# A helical minibinder against MutT, one side chain at a time

A serine on a loop of the target lies where two helices of the binder come together, its small hydroxyl group within reach of both. The target is the DNA mismatch repair protein MutT from Spirochaetota, possibly a single domain of it, and the binder is a 63-residue minibinder. All structures and binding effects described here come from computation, and none has been tested in the laboratory.

Target sequence: MFSGEILYFHTVVPFSEIPDEQIQYSVVAARHQQQWVCVRLKSLSTWCFPGGRREEGETIEENARRELFEETGALEYSLTPLGLYGVDHRQPTPPHQHIRYTWGGFYAAEIHKFGSIPEEFEIAERRLFPEFPLHAARFPQIMPGMMEYLNKQSFPF

Starting binder sequence: MKNLSKKQQKKYKKLQKNFVEFLLEGQFTIQVYIEAGNEKDLKEYIEVFDERTKEFQEEFAAI

A model of the two together, with the target as the first chain:
């Protein structure tokens, strides 16, 4: 039986607080025309920000830029580092994993121009939302805290 | 039982895989809202889940 782990938002810290080798994914809180740019996989009913796992040889910023392009088709944008967002695993599953917190690269983007989304069978749709759809969030216990953080920031857009 | 072409069989299998994943994600999301006592988001998500279920039904019918 599938038993998904519920992941919670922890906090945001500067990039310097966590060793680079521990930062294995990124997320981009992307905006276009004052709306959040969200993506949905073909197999899912929920929305998330662009992002994904870091590939071998990438810096975390290169990871964020690649995922932003791959998942939204963004061609012209500004990218602002926000820091690292922490994910609280509360009850990590033994035997080999006693890691309570993991950390991802956290970026804001203002997208000015989209191209075509690269041929990718996983992404069904990119959509603009005036407010993040918290009722249909892919990470339902991360997104409320992440959105609370984002809403307190003074972005240039 | 099947009069499906090889191309139709591949499309059906892919759709079937996506549908199973959709059901598992929906079960997980509903359980999260139930455990949190989040009745507002639960009610809204059920509408999203139901709409997406209908879309899958249409995709299956179109094969």
């Amino acid at each position: 039986m599938f038993s998904g782990e519920i992941l919670y938002f922890h906090t945001v810290v500067p990039f310097s607080e966590i060793p680079d080798e521990q930062i294995q994914y990124s997320v981009v809180a992307a905006r276009h025309q004052q709306q959040w740019v969200c993506v949905r996989l073909k197999s899912l009913s929920t929305w998330c920000f662009p992002g994904g796992r870091r590939e071998e040889g990438e810096t975390i910023e290169e990871n964020a830029r690649r995922e932003l392009f791959e998942e939204t088709g963004a061609l012209e944008y500004s990218l602002t580092p926000l820091g690292l967002y922490g994910v609280d695993h509360r009850q990590p599953t033994p035997p080999h994993q006693h890691i309570r917190y993991t950390w991802g690269g956290f970026y804001a983007a203002e997208i000015h121009k989209f191209g075509s989304i690269p041929e990718e069978f996983e992404i069904a749709e990119r959509r603009l939302f005036p407010e993040f759809p918290l009722h249909a969030a892919r990470f339902p216990q991360i997104m409320p805290g992440m959105m609370e953080y984002l809403n307190k920031q003074s972005f240039p857009f | 039982m099947k009069n499906l072409s090889k191309k139709q069989q591949k499309k059906y299998k892919k759709l079937q895989k996506n549908f199973v994943e959709f059901l598992l994600e929906g079960q997980f999301t509903i359980q999260v809202y139930i455990e949190a006592g989040n009745e507002k988001d639960l009610k809204e998500y059920i509408e999203v889940f139901d709409e997406r279920t209908k879309e899958f039904q249409e995709e299956f019918a179109a094969i």

That serine is the target's S45, in a loop running from K42 to T46. The site also includes the target's N-terminal residues, F2 to I6, and a loop from L134 to Q141. Each design makes one edit to the running best, initially the starting sequence, and is compared with it.

## The loop around S45

The first edit is E to R at position 21, in the binder's helix 1. The glutamate rests against the target's S43 and hydrogen-bonds to it. The predicted effect is strongly negative, and the complex has no reliable pose. Reversing the charge may disturb this particular starting interface, but without a pose the cause stays uncertain.

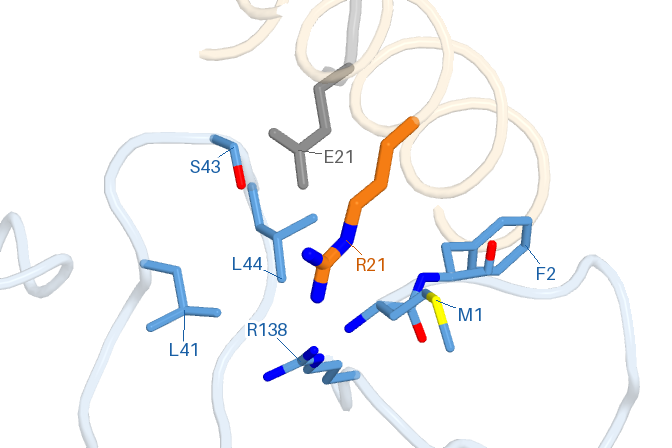
E to R at binder position 21 near target F2, S43, L44 and R138, with the old side chain gray, the new one orange and target residues blue. Here and below, any dashes link polar atoms that lie close in one sampled model; the discussion ignores those that don't recur across predictions.

One helical turn along, the next design changes E to S at position 25. This glutamate lies against the target's L44 and T46, and hydrogen-bonds to the backbone of S45 and the side chains of S45 and T46. The design ranks far lower, with no dependable placement on the target. Serine is probably too short to stand in for a carboxylate that accepts hydrogen bonds from several directions.

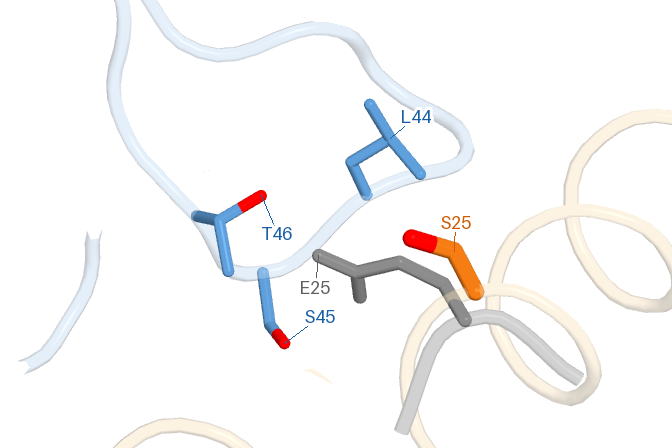
E to S at binder position 25, with target L44, S45 and T46.

## Around H135 and P140

In helix 2, D to E at position 41 lengthens a side chain that touches the target's H135. Predicted affinity is much lower. The glutamate still touches H135 and carries the same charge, so the contacts do not account for the drop.

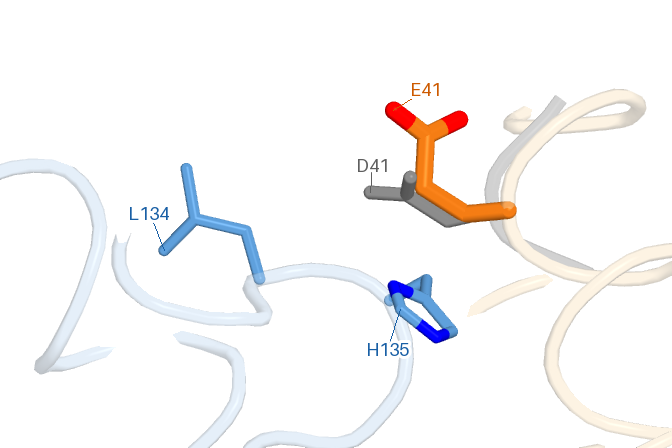
D to E at binder position 41, beside target L134 and H135.

Back on helix 1, V to E at position 32 replaces a valine nestled against the target's I6, P140 and Q141. The modelled interaction gets much weaker, and no convincing pose emerges. Isoleucine and proline offer a nonpolar surface, so a likely cost is stripping water from a carboxylate with little to compensate.

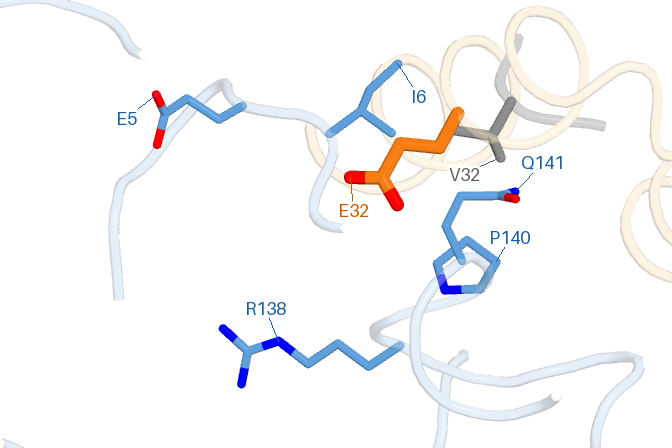
V to E at binder position 32, with target E5, I6, R138, P140 and Q141.

## Helix 1 along L44, S45 and T46

E to K at position 25 revisits the glutamate bonded to the target's S45 and T46. This design is expected to be a far weaker binder, and its position on the target is unresolved. Lysine has length, but its ammonium group only donates hydrogen bonds, so it presumably cannot replace an acceptor.

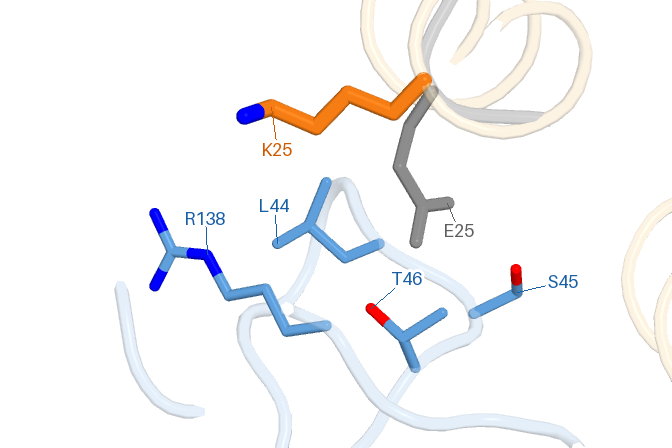
E to K at binder position 25, overlaid on the earlier design's pose, with target L44, S45, T46 and R138.

Next is F to M at position 22. The phenylalanine leans on the target's S45, while its backbone hydrogen-bonds to that of S43. The design ranks higher and becomes the running best. Methionine touches both L44 and S45, although the backbone bond is not seen in this model. Nearby, the binder's E25 gains packing against S45 and a bond to the T46 backbone, and its R52 settles against the target's R40. A flexible chain may follow the loop more closely than a rigid ring does.

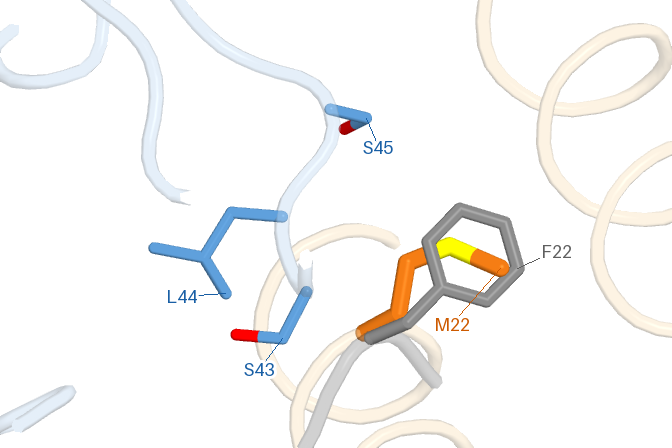
F to M at binder position 22, alongside target S43, L44 and S45.

With M22 in place, the following design tries E to Y at position 25. The glutamate now touches the target's F2 and L44 through T46, bonding to both backbone and side chain of S45 and T46. Predicted affinity falls steeply, and the model finds no trustworthy pose. A single hydroxyl on a bulky ring seems a poor match for this network. Serine, lysine and tyrosine all lack the carboxylate, which is the simplest explanation for their shared result.

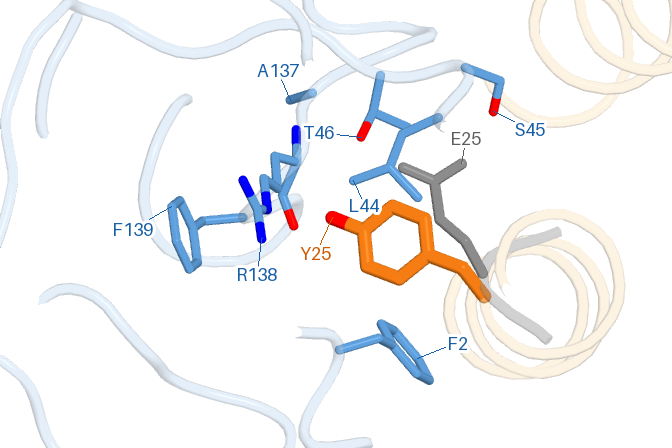
E to Y at binder position 25, overlaid on the earlier design's pose, with target F2, L44 to T46 and A137 to F139.

## The L134 loop and the N-terminal patch

D to Y at position 41 puts an aromatic ring where aspartate touches the target's H135. The predicted effect is positive, and Y41 joins M22 in the running best. Tyrosine keeps the contact with H135 and reaches L134 too. Its broad face probably covers nonpolar surface that neither aspartate nor glutamate can use well.

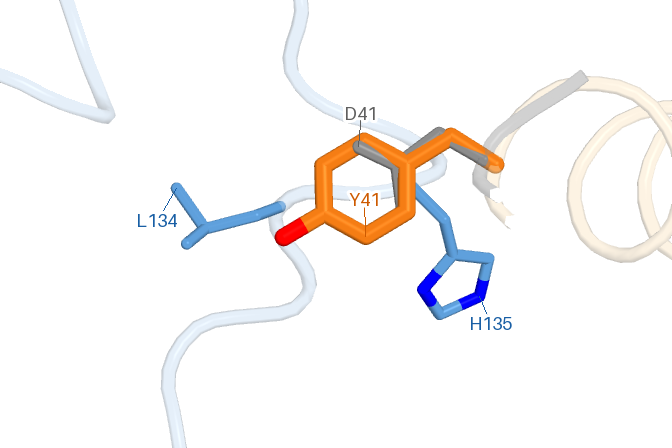
D to Y at binder position 41, next to target L134 and H135.

The edit F to L at position 28 concerns a ring that spans the target's F2, G4, E5, I6 and P140. The modelled interaction weakens sharply. Leucine holds on to F2, G4 and I6 but loses E5 and P140, and the binder's E25 no longer packs against S45. Being hydrophobic is apparently not enough here: the ring's width seems needed to bridge two separate stretches of the target.

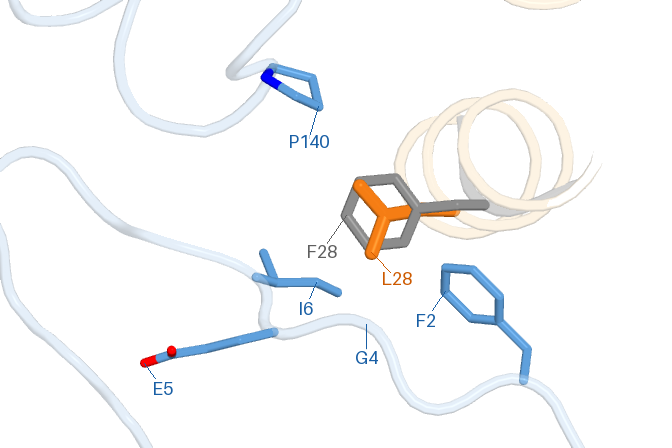
F to L at binder position 28, among target F2, G4, E5, I6 and P140.

Y to A at position 41 trims the side chain lying on the target's L134 and H135 to a methyl group. The design is expected to be a weaker binder, so tyrosine stays. Alanine touches only H135. This supports the idea that tyrosine contributes through its reach to L134, beyond simply removing an acidic group.

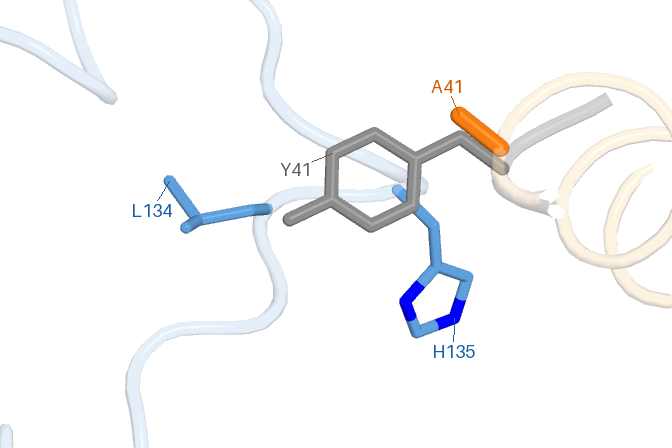
Y to A at binder position 41, with target L134 and H135.

## Between the two loops

Further along helix 2 comes Y to T at position 45. This binder tyrosine hydrogen-bonds to the target's S45 and rests on A136, linking the two loops. The design ranks much lower and yields no reliable arrangement of the complex. Threonine also has a hydroxyl, but it sits close to the backbone, probably too far away to reach the serine. Its branching also suits a helix less well.

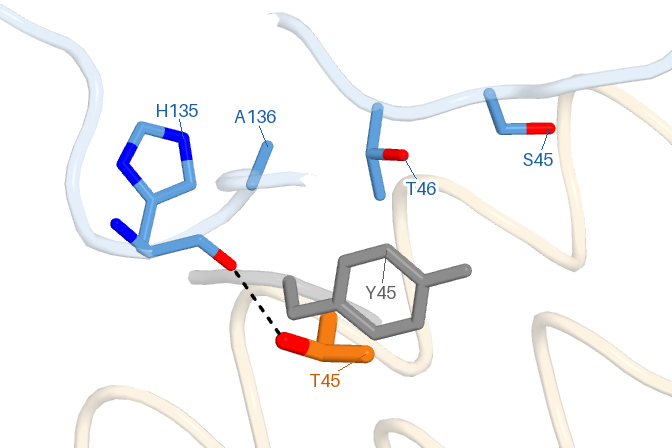
Y to T at binder position 45, with target S45, T46, H135 and A136.

On helix 1, T to I at position 29 alters a residue that only grazes the target's T46. Predicted affinity is higher, and I29 is carried forward with M22 and Y41. Isoleucine packs against both T46 and P140, although the binder's E25 gives up its bond to the T46 backbone. Trading a hydroxyl for an ethyl group likely fills a gap between the loops well enough to outweigh that loss.

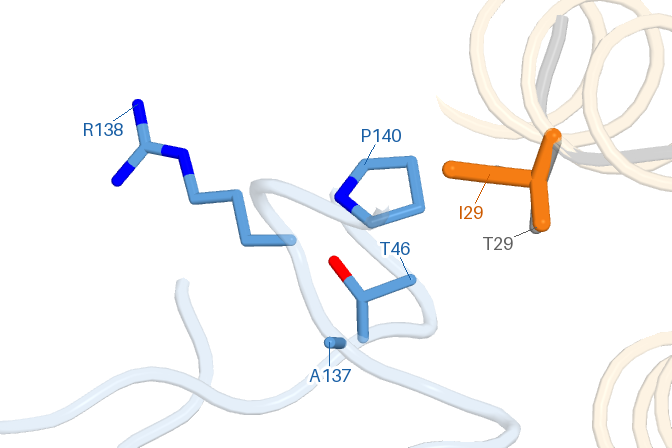
T to I at binder position 29, near target T46, A137, R138 and P140.

Y to N at position 33 replaces a tyrosine that lies on the target's H135 and P140 and hydrogen-bonds to the backbone of L134 and H135. The predicted effect is large and negative. Asparagine makes no lasting contact with the target. The losses also spread: the binder's M22 lets go of S45 and of a backbone bond to S43, and R52 leaves R40. The long ring may both deliver its hydroxyl to the loop and steady the whole helix.

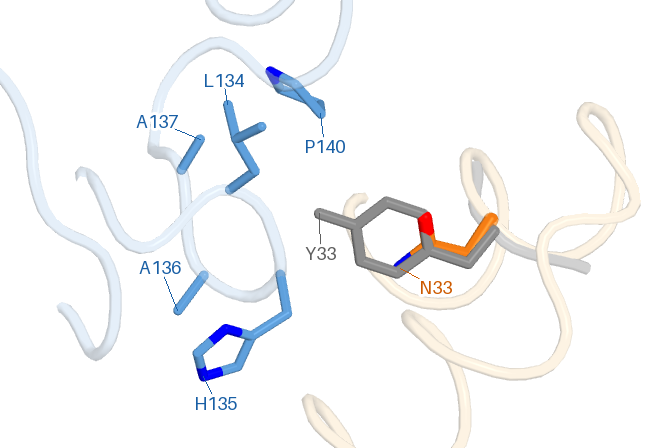
Y to N at binder position 33, with target L134 to A137 and P140.

## The margins of the interface

L to I at position 24 rearranges a side chain that just brushes the target's F2. The design ranks about level with the running best, which is kept. Isoleucine packs against F2, while the binder's E21 loses touch with L44. The gain and loss may cancel, or both may matter little.

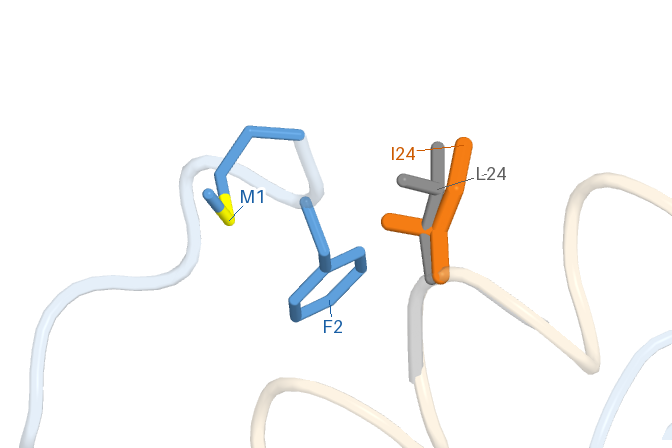
L to I at binder position 24, beside target M1 and F2.

S to T at position 5 falls in a loop near the binder's N-terminus, where serine has no persistent contact with the target. Predicted affinity is essentially unchanged, and the edit is not retained. Threonine makes no such contact either, so the added methyl presumably has nothing to act on.

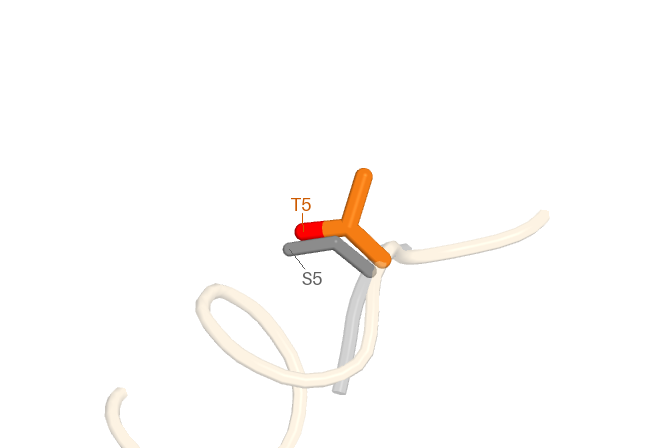
S to T at binder position 5, with no target residue near enough to draw.

## Beside S43

E to V at position 21 changes a glutamate that, in the running best, hydrogen-bonds to the target's S43 and touches S43 and L44. The modelled interaction is about as strong as before, and glutamate stays. Valine keeps only the packing against S43, suggesting that the hydrogen bond adds little in this setting.

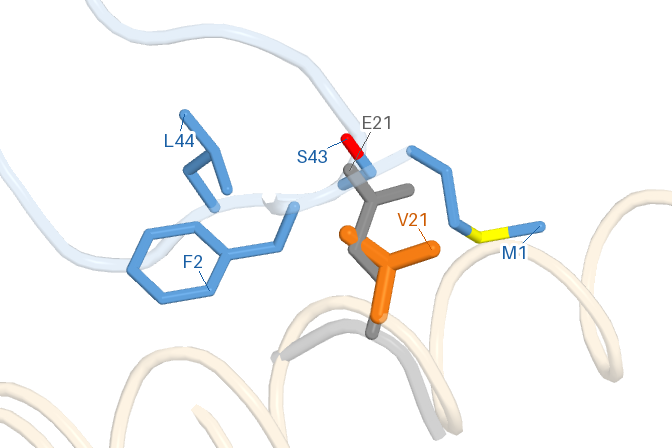
E to V at binder position 21, with target M1, F2, S43 and L44.

E to Q at position 21 swaps the same carboxylate, beside the target's S43 and L44, for a neutral amide. The predicted effect is neutral, leaving the running best as it is. Glutamine rests on S43 and hydrogen-bonds to the backbone of F2 instead. Neither the negative charge nor the choice of bonding partner appears important.

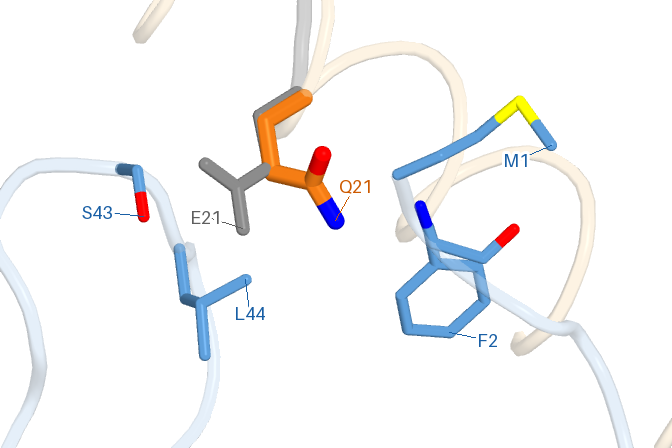
E to Q at binder position 21, near target M1, F2, S43 and L44.

E to R at position 21 repeats the opening edit, now with M22, I29 and Y41 present, again replacing the glutamate bonded to the target's S43. This design ranks about the same as the running best and is not adopted. Arginine both touches S43 and hydrogen-bonds to it. The contrast with the earlier result suggests that an interface better supported elsewhere can absorb the change, though no design shows which retained edit provides that tolerance. A substitution's effect can depend on the sequence around it.

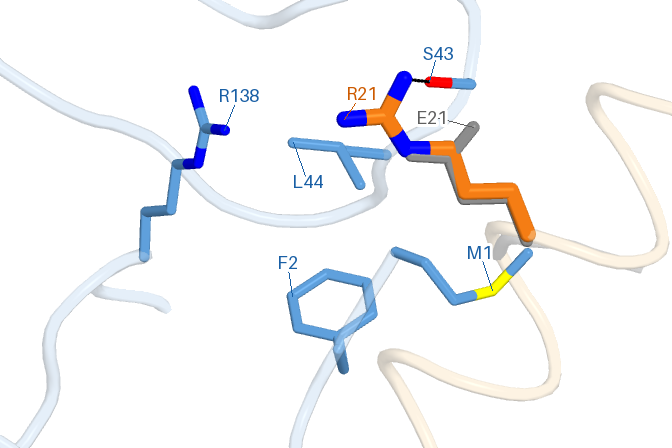
E to R at binder position 21, with target M1, F2, S43, L44 and R138.

## What the target wants from a binder

The best design overall carries F to M at position 22, T to I at position 29 and D to Y at position 41. It ranks far higher than the starting design, and its interface is modelled with confidence.

Final binder sequence: MKNLSKKQQKKYKKLQKNFVEMLLEGQFIIQVYIEAGNEKYLKEYIEVFDERTKEFQEEFAAI

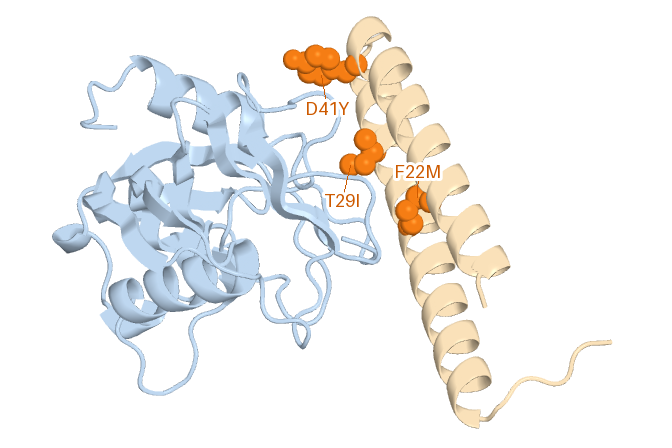
The whole final complex, with the target pale blue, the binder pale orange and side chains that differ from the start as orange spheres.

The predictions favor a polar core around the target's S45 and T46, supplied by a glutamate at binder position 25 and a tyrosine at position 45. Beside it they favor close nonpolar packing from the binder: flexible M22 along L44 and S45, broad F28 across I6 and P140, I29 between T46 and P140, and compact V32 against I6 and P140. At the target's L134 and H135 they prefer tyrosines, with Y33 bonding to the backbone and Y41 covering the surface.

They weigh against replacing the carboxylate at binder position 25, shrinking the aromatic residues at 28, 33, 41 or 45, and placing glutamate at 32 or 41. Positions 5 and 24 tolerate the conservative changes tried, while position 21 accepts varied chemistry in the improved interface, with no predicted gain.